The target is the N-terminal E2 ubiquitin-conjugating enzyme, from Opisthokonta.

Target sequence: MASMEKRLQRELQALIRDPPEGISINPDKVTENLAEWIVDLCGAAGTLYDGETFQLQFKFGPRYPFESPEVVFIGPNVPIHPHIYSNGHICLSILTDDWSPALSVQAVCLSVVSMLSSCKVKKRPLDNTFYVKTCSDNPKKTRWWYHDDSV

Starting minibinder: QVSLEEIRENFKVAKESLEKIRRLYFSGKMSDEEVREILEDLRDFFEDIVEEYKKILEAEKSQ

A model of the two together, with the target as the first chain:
């Protein structure tokens, strides 16, 4: 636990010192519970999300940064995007298989803003209704069971 | 309390993370300073593992 907390304190201080444009946190709330961060994201100017604000929740386990955080959009304003489910779950490879300890809360936030900024059309994933009804509460454990040996 | 199985899993996670860091470093995607910081994080994580193992040994002596 101490290693996770030490890493998260370092990330918090870096965000306070040099916050990226469109990314903000409440340092008092983060300091009260380092295991859970809520980050405010602002849609970049000139994108489909210009003027929109979103809340991104991070939950960290004791193996962070060697395991990825759980990352979901929360609150009433989940962005409408082909890779973002209406329950706030996010299809983004760095949150699962492409995670590395070189990534960070800031890196994830910037990747999410980049994903939003590249969007050409606001729509939900094609499988949104089915996913939301069948998915795990843990966004890292959601997998479509696909039994392939009968083919 | 942490089990021996959980300690083995933590060690596996650390080993896998080190290999990812090695690939990023040798591909030129990490600076020397970035590698140094992550190696310090890894050292701290191993110290946590050692502390949890000491707790298991202490509990066994009490039984």
């Amino acid at each position: 636990m101490a290693s996770m907390e030490k890493r998260l304190q370092r990330e918090l201080q870096a965000l306070i010192r040099d916050p990226p444009e469109g990314i903000s946190i409440n340092p008092d709330k983060v300091t009260e519970n380092l295991a859970e961060w809520i980050v405010d994201l602002c849609g970049a100017a000139g994108t489909l999300y210009d003027g929109e604000t979103f809340q991104l929740q991070f939950k960290f386990g004791p193996r962070y940064p060697f395991e990825s955080p759980e990352v979901v959009f929360i609150g009433p304003n989940v962005p409408i995007h082909p890779h973002i489910y209406s329950n706030g779950h996010i299809c983004l490879s760095i949150l699962t298989d492409d995670w590395s300890p070189a990534l960070s809360v800031q890196a994830v936030c910037l990747s999410v803003v980049s994903m939003l900024s590249s969007c050409k059309v606001k729509k939900r994933p094609l499988d949104n209704t089915f996913y939301v009804k069948t998915c795990s509460d843990n966004p890292k454990k959601t997998r479509w069971w696909y039994h392939d040996d009968s083919v | 309390q942490v089990s021996l199985e959980e300690i083995r899993e933590n060690f596996k996670v650390a080993k896998e993370s080190l290999e990812k860091i090695r690939r990023l470093y040798f591909s030129g995607k990490m600076s020397d300073e970035e590698v140094r910081e992550i190696l310090e994080d890894l050292r701290d994580f191993f110290e946590d593992i050692v502390e949890e193992y000491k707790k298991i040994l202490e509990a066994e002596k009490s039984q």

All structures and outcomes here are computed predictions, and none comes from an experiment.

## Round 1: Position 17

What happens with a swap of S to N at position 17, in the binder's first helix?

Prediction: The swap is computed to be favorable. Like serine, asparagine hydrogen-bonds to the backbone of target F66 and rests against F66 and P101. The gain may arise nearby: binder D41 now reaches F66, and binder E9 no longer sits near the like-charged target E67. This design becomes the baseline.

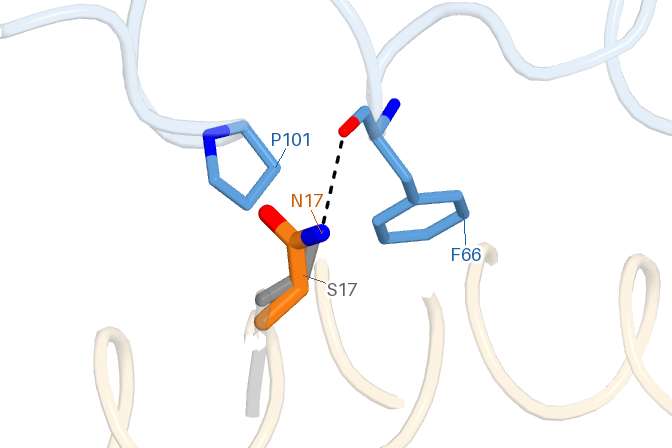
S to N at position 17, with the old side chain in gray, the new one in orange, and target F66 and P101 in blue. Dashes in these pictures mark polar contacts in a single prediction; the text counts only contacts that most of the models share.

## Round 2: Position 13

How does V to F at position 13, a turn earlier in that helix, compare?

Prediction: Binding is predicted to stay about the same. The ring keeps valine's contacts with target R63 and F66 and adds E67. Losses elsewhere may offset this, including binder N17's hydrogen bond and binder I21's contact with target P101. The baseline keeps V13.

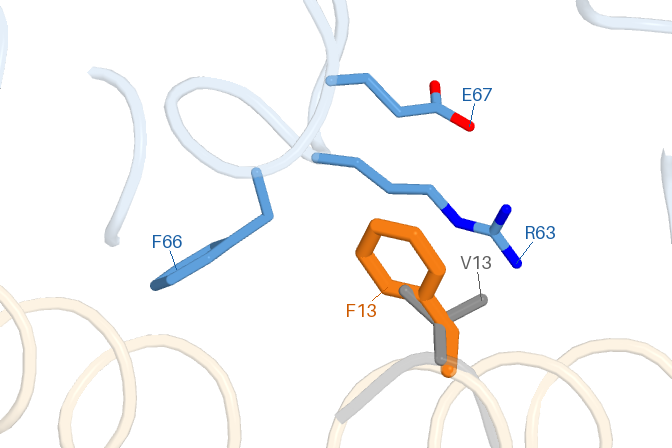
V to F at position 13 beside target R63, F66 and E67, with the old binder laid onto the new pose.

## Round 3: Position 31

What about S to N at position 31, in the loop between the binder's helices?

Prediction: The swap is predicted to be harmless, with no gain. Neither side chain keeps in contact with the target, and the baseline stands.

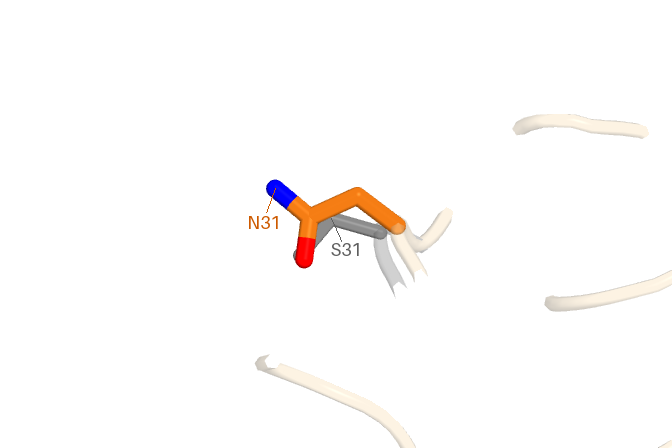
S to N at position 31, with no target residue near enough to draw.

## Round 4: Positions 17, 20, 37 and 48

What comes of combining N to V at position 17 and K to F at position 20 with two second-helix swaps, E to Y at position 37 and D to Q at position 48?

Prediction: This design comes out behind in the prediction. The binder shifts, and positions 17 and 20 lose their hydrogen bonds to the backbone of target F66 and W99, which hydrophobic side chains cannot supply. Binder Q48 still bonds to target S3 but lets go of M1, while binder Y37 gains a hydrogen bond to target R7. No single swap can be blamed, and none is kept.

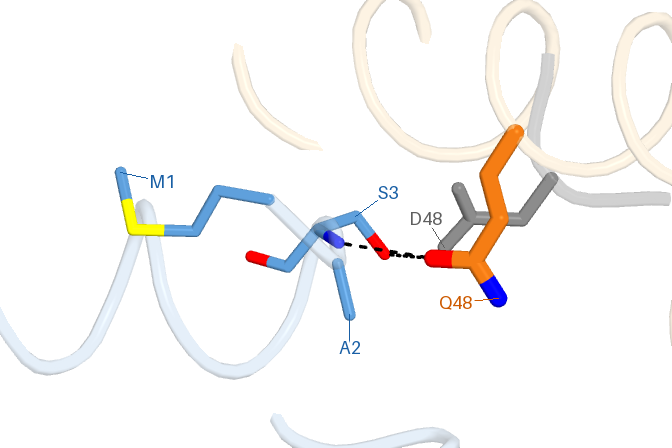
D to Q at position 48, with target M1, A2 and S3.

## Round 5: Position 45

What does F to A at position 45, in the second helix, do?

Prediction: It is predicted to weaken binding greatly. The phenylalanine lies against target R63 and F66, whereas alanine reaches only F66. A methyl group probably leaves empty much of the space the ring fills between the arginine and the target's own ring. Binder F45 stays.

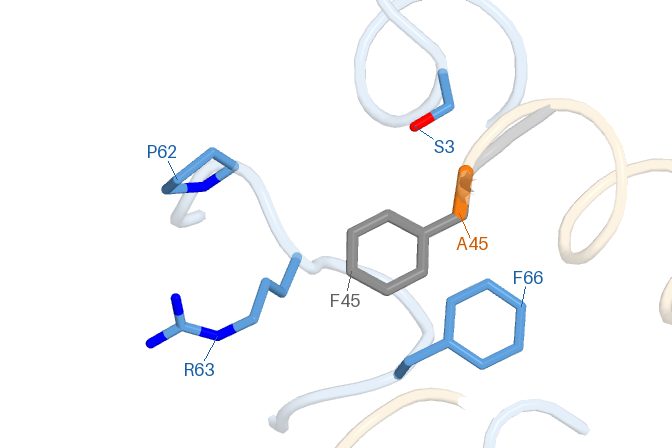
F to A at position 45, among target S3, P62, R63 and F66.

## Round 6: Position 17 again

How does N to T at position 17 fare?

Prediction: The variant is predicted to bind more weakly. Threonine still meets target F66 but loses the backbone hydrogen bond, and both it and binder I21 lose touch with target P101. Like the valine in round 4, threonine branches close to the backbone, a shape that may fit poorly here. The baseline retains N17.

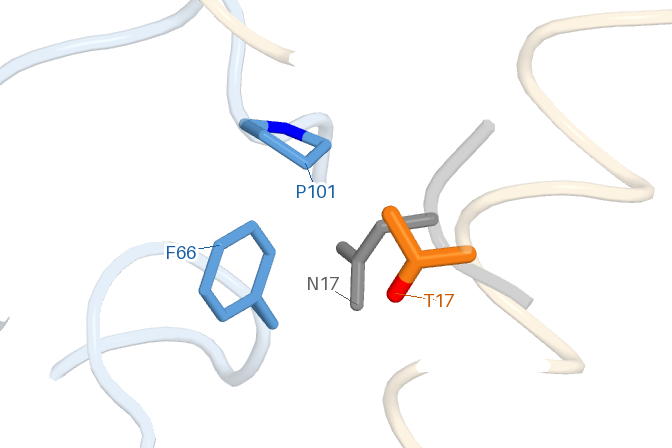
N to T at position 17, next to target F66 and P101.

## Round 7: Position 41

Does D to E at position 41, in the second helix, make a difference?

Prediction: The swap is computed to be unfavorable. Glutamate preserves the salt bridges to target R7 and R10 but gives up contact with F66, and binder D44 no longer nestles against target S3 and K6. With charge unchanged, the extra length probably disturbs the local fit. Aspartate remains.

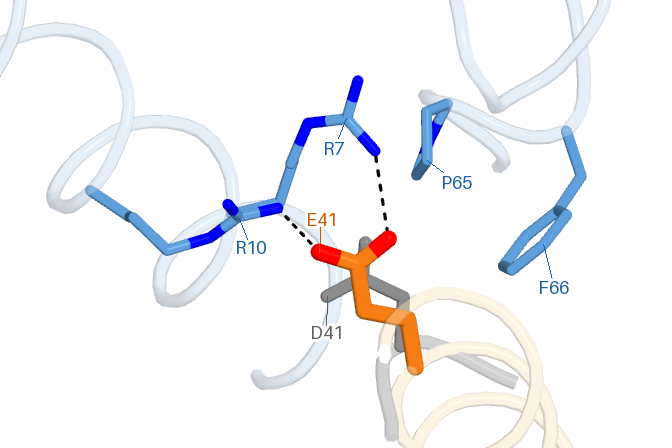
D to E at position 41, with target R7, R10, P65 and F66.

## Round 8: Positions 9, 13, 17 and 44

What if E to Q at position 9, V to Q at position 13, N to V at position 17 and D to L at position 44 arrive together?

Prediction: The set is predicted to be very harmful. The binder cannot be placed reliably, so its new contacts are unknown. In the baseline, V13 and N17 touch target F66, and binder D44 forms a salt bridge with target K6 that leucine cannot make. Disturbing both helices may be too much, though the swaps cannot be judged separately. All are dropped.

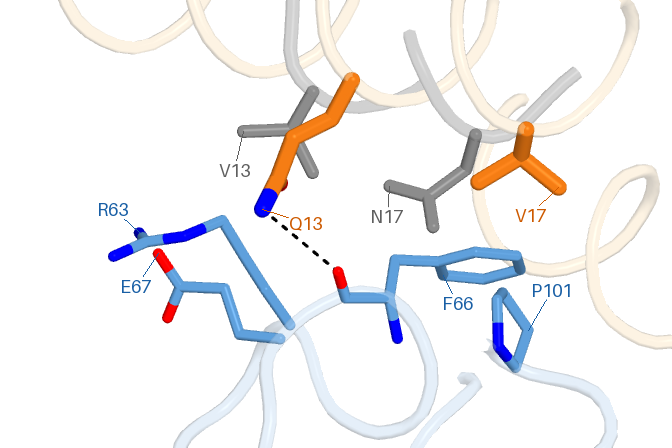
V to Q at position 13 and N to V at position 17, with target R63, F66, E67 and P101.

## Round 9: Position 20

Where does K to N at position 20, in the first helix, leave the design?

Prediction: It comes out behind in the prediction. Lysine hydrogen-bonds to the backbone of target W99 and lies along S100, while asparagine, probably too short, makes no lasting contact. Binder I21 and M30 also lose their hold on target P101 and A102. Lysine stays.

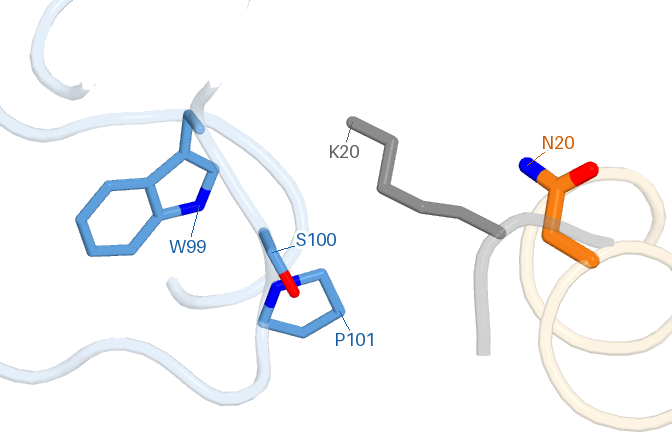
K to N at position 20, near target W99, S100 and P101.

## Round 10: Positions 13, 24, 38 and 46

What is the joint effect of V to F at position 13, L to E at position 24, I to S at position 38 and F to Y at position 46?

Prediction: Together they are predicted to strengthen binding. In the first helix, F13 spans target R63, F66 and E67, and binder E24 hydrogen-bonds to target S100, which leucine only grazes. In the second, S38 merely brushes target P101 and A102, where isoleucine sits snugly, but binder M30 and E34 gain contacts there. Position 46 stays off the target.

Since F13 alone changes little in round 2, the gain seems to need at least one other swap, plausibly E24. It comes even though binder N17 loses its hydrogen bond. All four swaps enter the baseline.

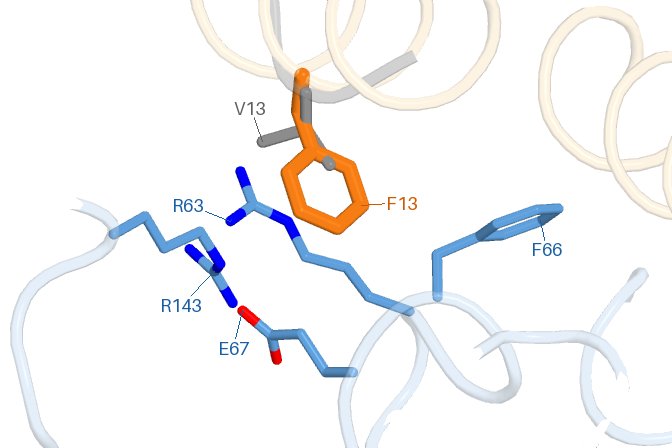
V to F at position 13 with target R63, F66, E67 and R143, the old binder laid onto the new pose.

## Round 11: Position 40

What follows from E to A at position 40, in the second helix?

Prediction: The design is predicted to bind far more weakly. Neither residue has a steady contact with the target, so the contacts don't explain this. Losing negative charge on a helix that faces target K6, R7 and R10 is one possible cause. The baseline keeps E40.

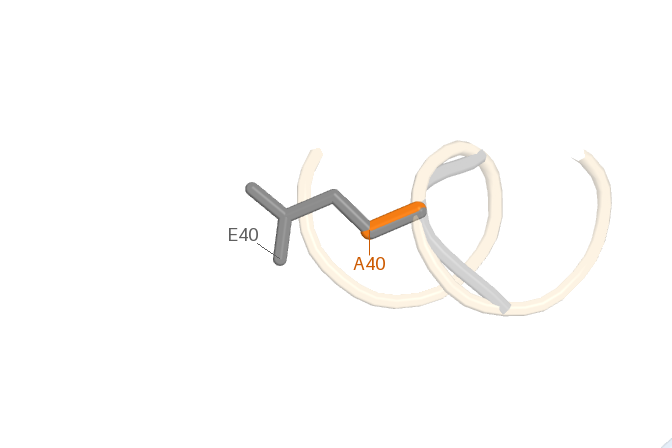
E to A at position 40, with no target residue in drawing range.

## Round 12: Position 58

And E to A at position 58, toward the end of that helix?

Prediction: This swap is computed to be neutral. Position 58 is off the interface in both designs. Binder D41 loses some close contact with target R7, at no evident cost. The baseline is unchanged.

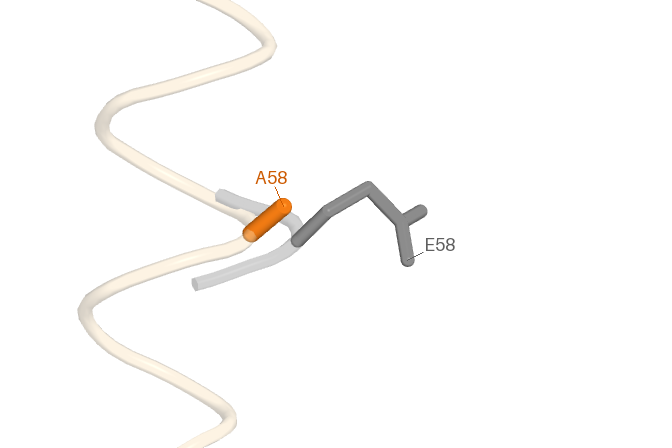
E to A at position 58, with no target residue close enough to show.

## Round 13: Position 14

How does the first helix take A to I at position 14?

Prediction: The design comes out about level in the prediction. Neither side chain engages the target, and the added bulk appears to be tolerated. The swap is not carried forward.

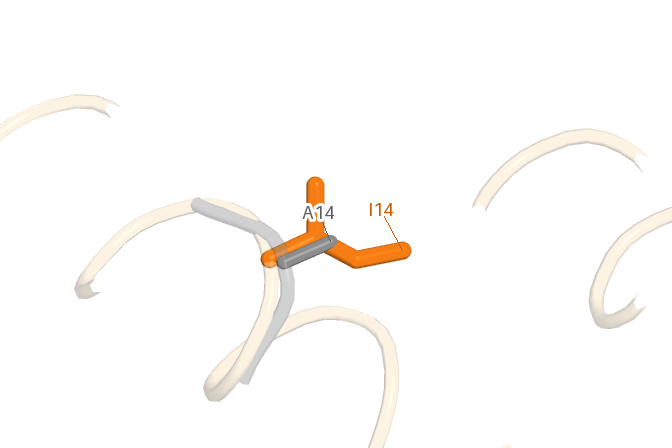
A to I at position 14, with no target residue nearby to draw.

## Round 14: Positions 7, 25, 58 and 62

What do I to V at position 7, Y to H at position 25, E to A at position 58 and S to A at position 62 add up to?

Prediction: The group is predicted to be harmless, though no help. These helix positions make no steady contact with the target before or after, which likely explains the indifference. The baseline holds.

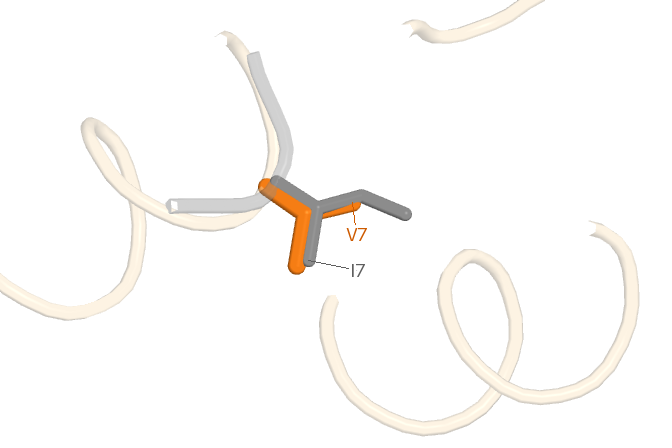
I to V at position 7, with no target residue close enough to appear.

## Round 15: Positions 10, 13, 20 and 42

How does the design respond to N to D at position 10, F to Q at position 13, K to Y at position 20 and L to R at position 42?

Prediction: The combination is predicted to weaken binding sharply. No trustworthy arrangement of the complex emerges. In the baseline, N10 and K20 hydrogen-bond to target R63 and W99, while binder F13 and L42 lie against target F66. Polar or charged groups around that ring may be costly, and round 8 also includes Q13, but neither round isolates it. None of the swaps is kept.

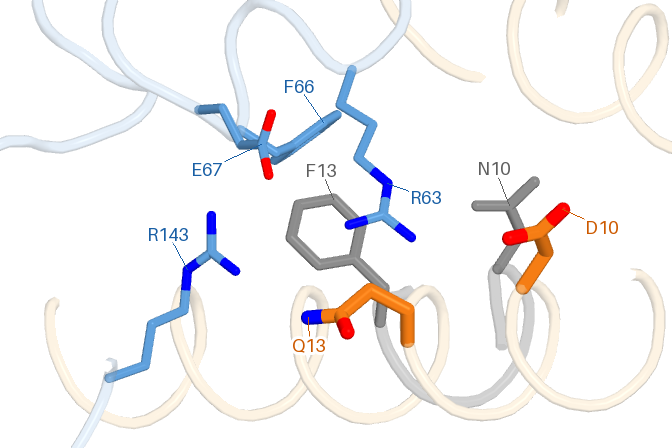
F to Q at position 13 and N to D at position 10, laid onto the earlier design's pose, with target R63, F66, E67 and R143.

## Round 16: Position 34

What happens with E to K at position 34, early in the second helix?

Prediction: The swap is predicted to be harmful. Both side chains touch target A102, but binder M30 loses target P101. Binder R43 also comes near the like-charged target K6, although binder D44 gains contact there. Added positive charge may suit this basic patch poorly. The baseline keeps E34.

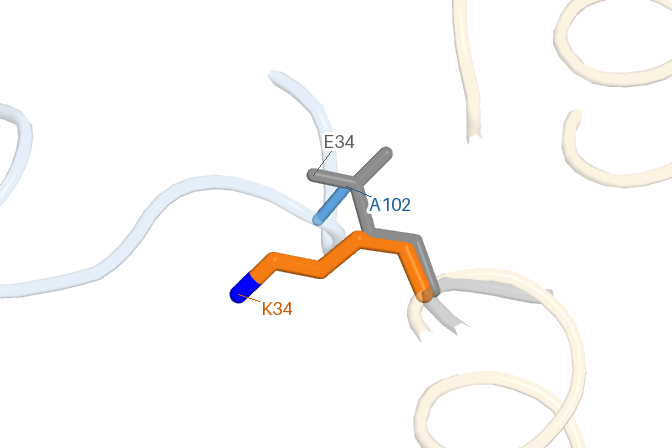
E to K at position 34, beside target A102.

## The resulting design

The best design is the one from round 10, which is predicted to bind more tightly than the start and has a confidently modelled interface. Its new residues are F13, N17, E24, S38 and Y46.

Final sequence: QVSLEEIRENFKFAKENLEKIRREYFSGKMSDEEVRESLEDLRDFYEDIVEEYKKILEAEKSQ

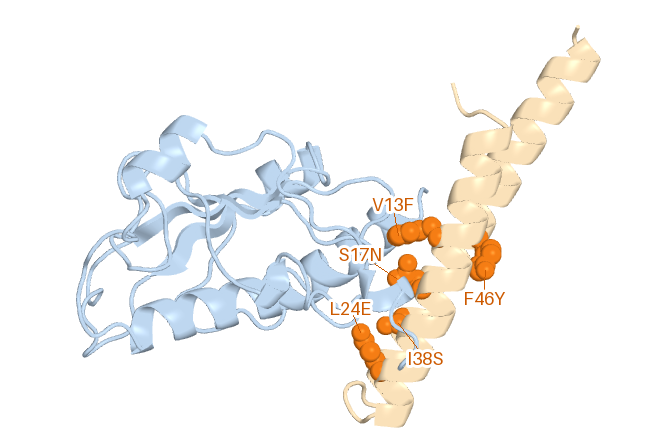
The whole final complex, with the target in pale blue, the binder in pale orange and side chains that differ from the start as orange spheres.

## What this target wants

The predictions favor hydrophobic cover around target F66 and R63: a large ring at binder position 45, supported by leucine at 42 and valine or phenylalanine at 13. At position 17, asparagine is preferred to serine or threonine.

Polar contacts surround that core. A long lysine at binder position 20 reaches the backbone of target W99. Binder N10, E24 and D48 hydrogen-bond to target R63, S100 and S3 respectively, though none is tested alone.

Target K6, R7 and R10 pair with acids at binder positions 41 and 44, with the shorter aspartate favored at 41. The predictions also favor keeping binder E34 and E40, the latter despite its lack of direct contact. They argue against shrinking positions 20 or 45, branching near the backbone at 17 and, more tentatively, replacing the hydrophobic residues around target F66 with polar ones.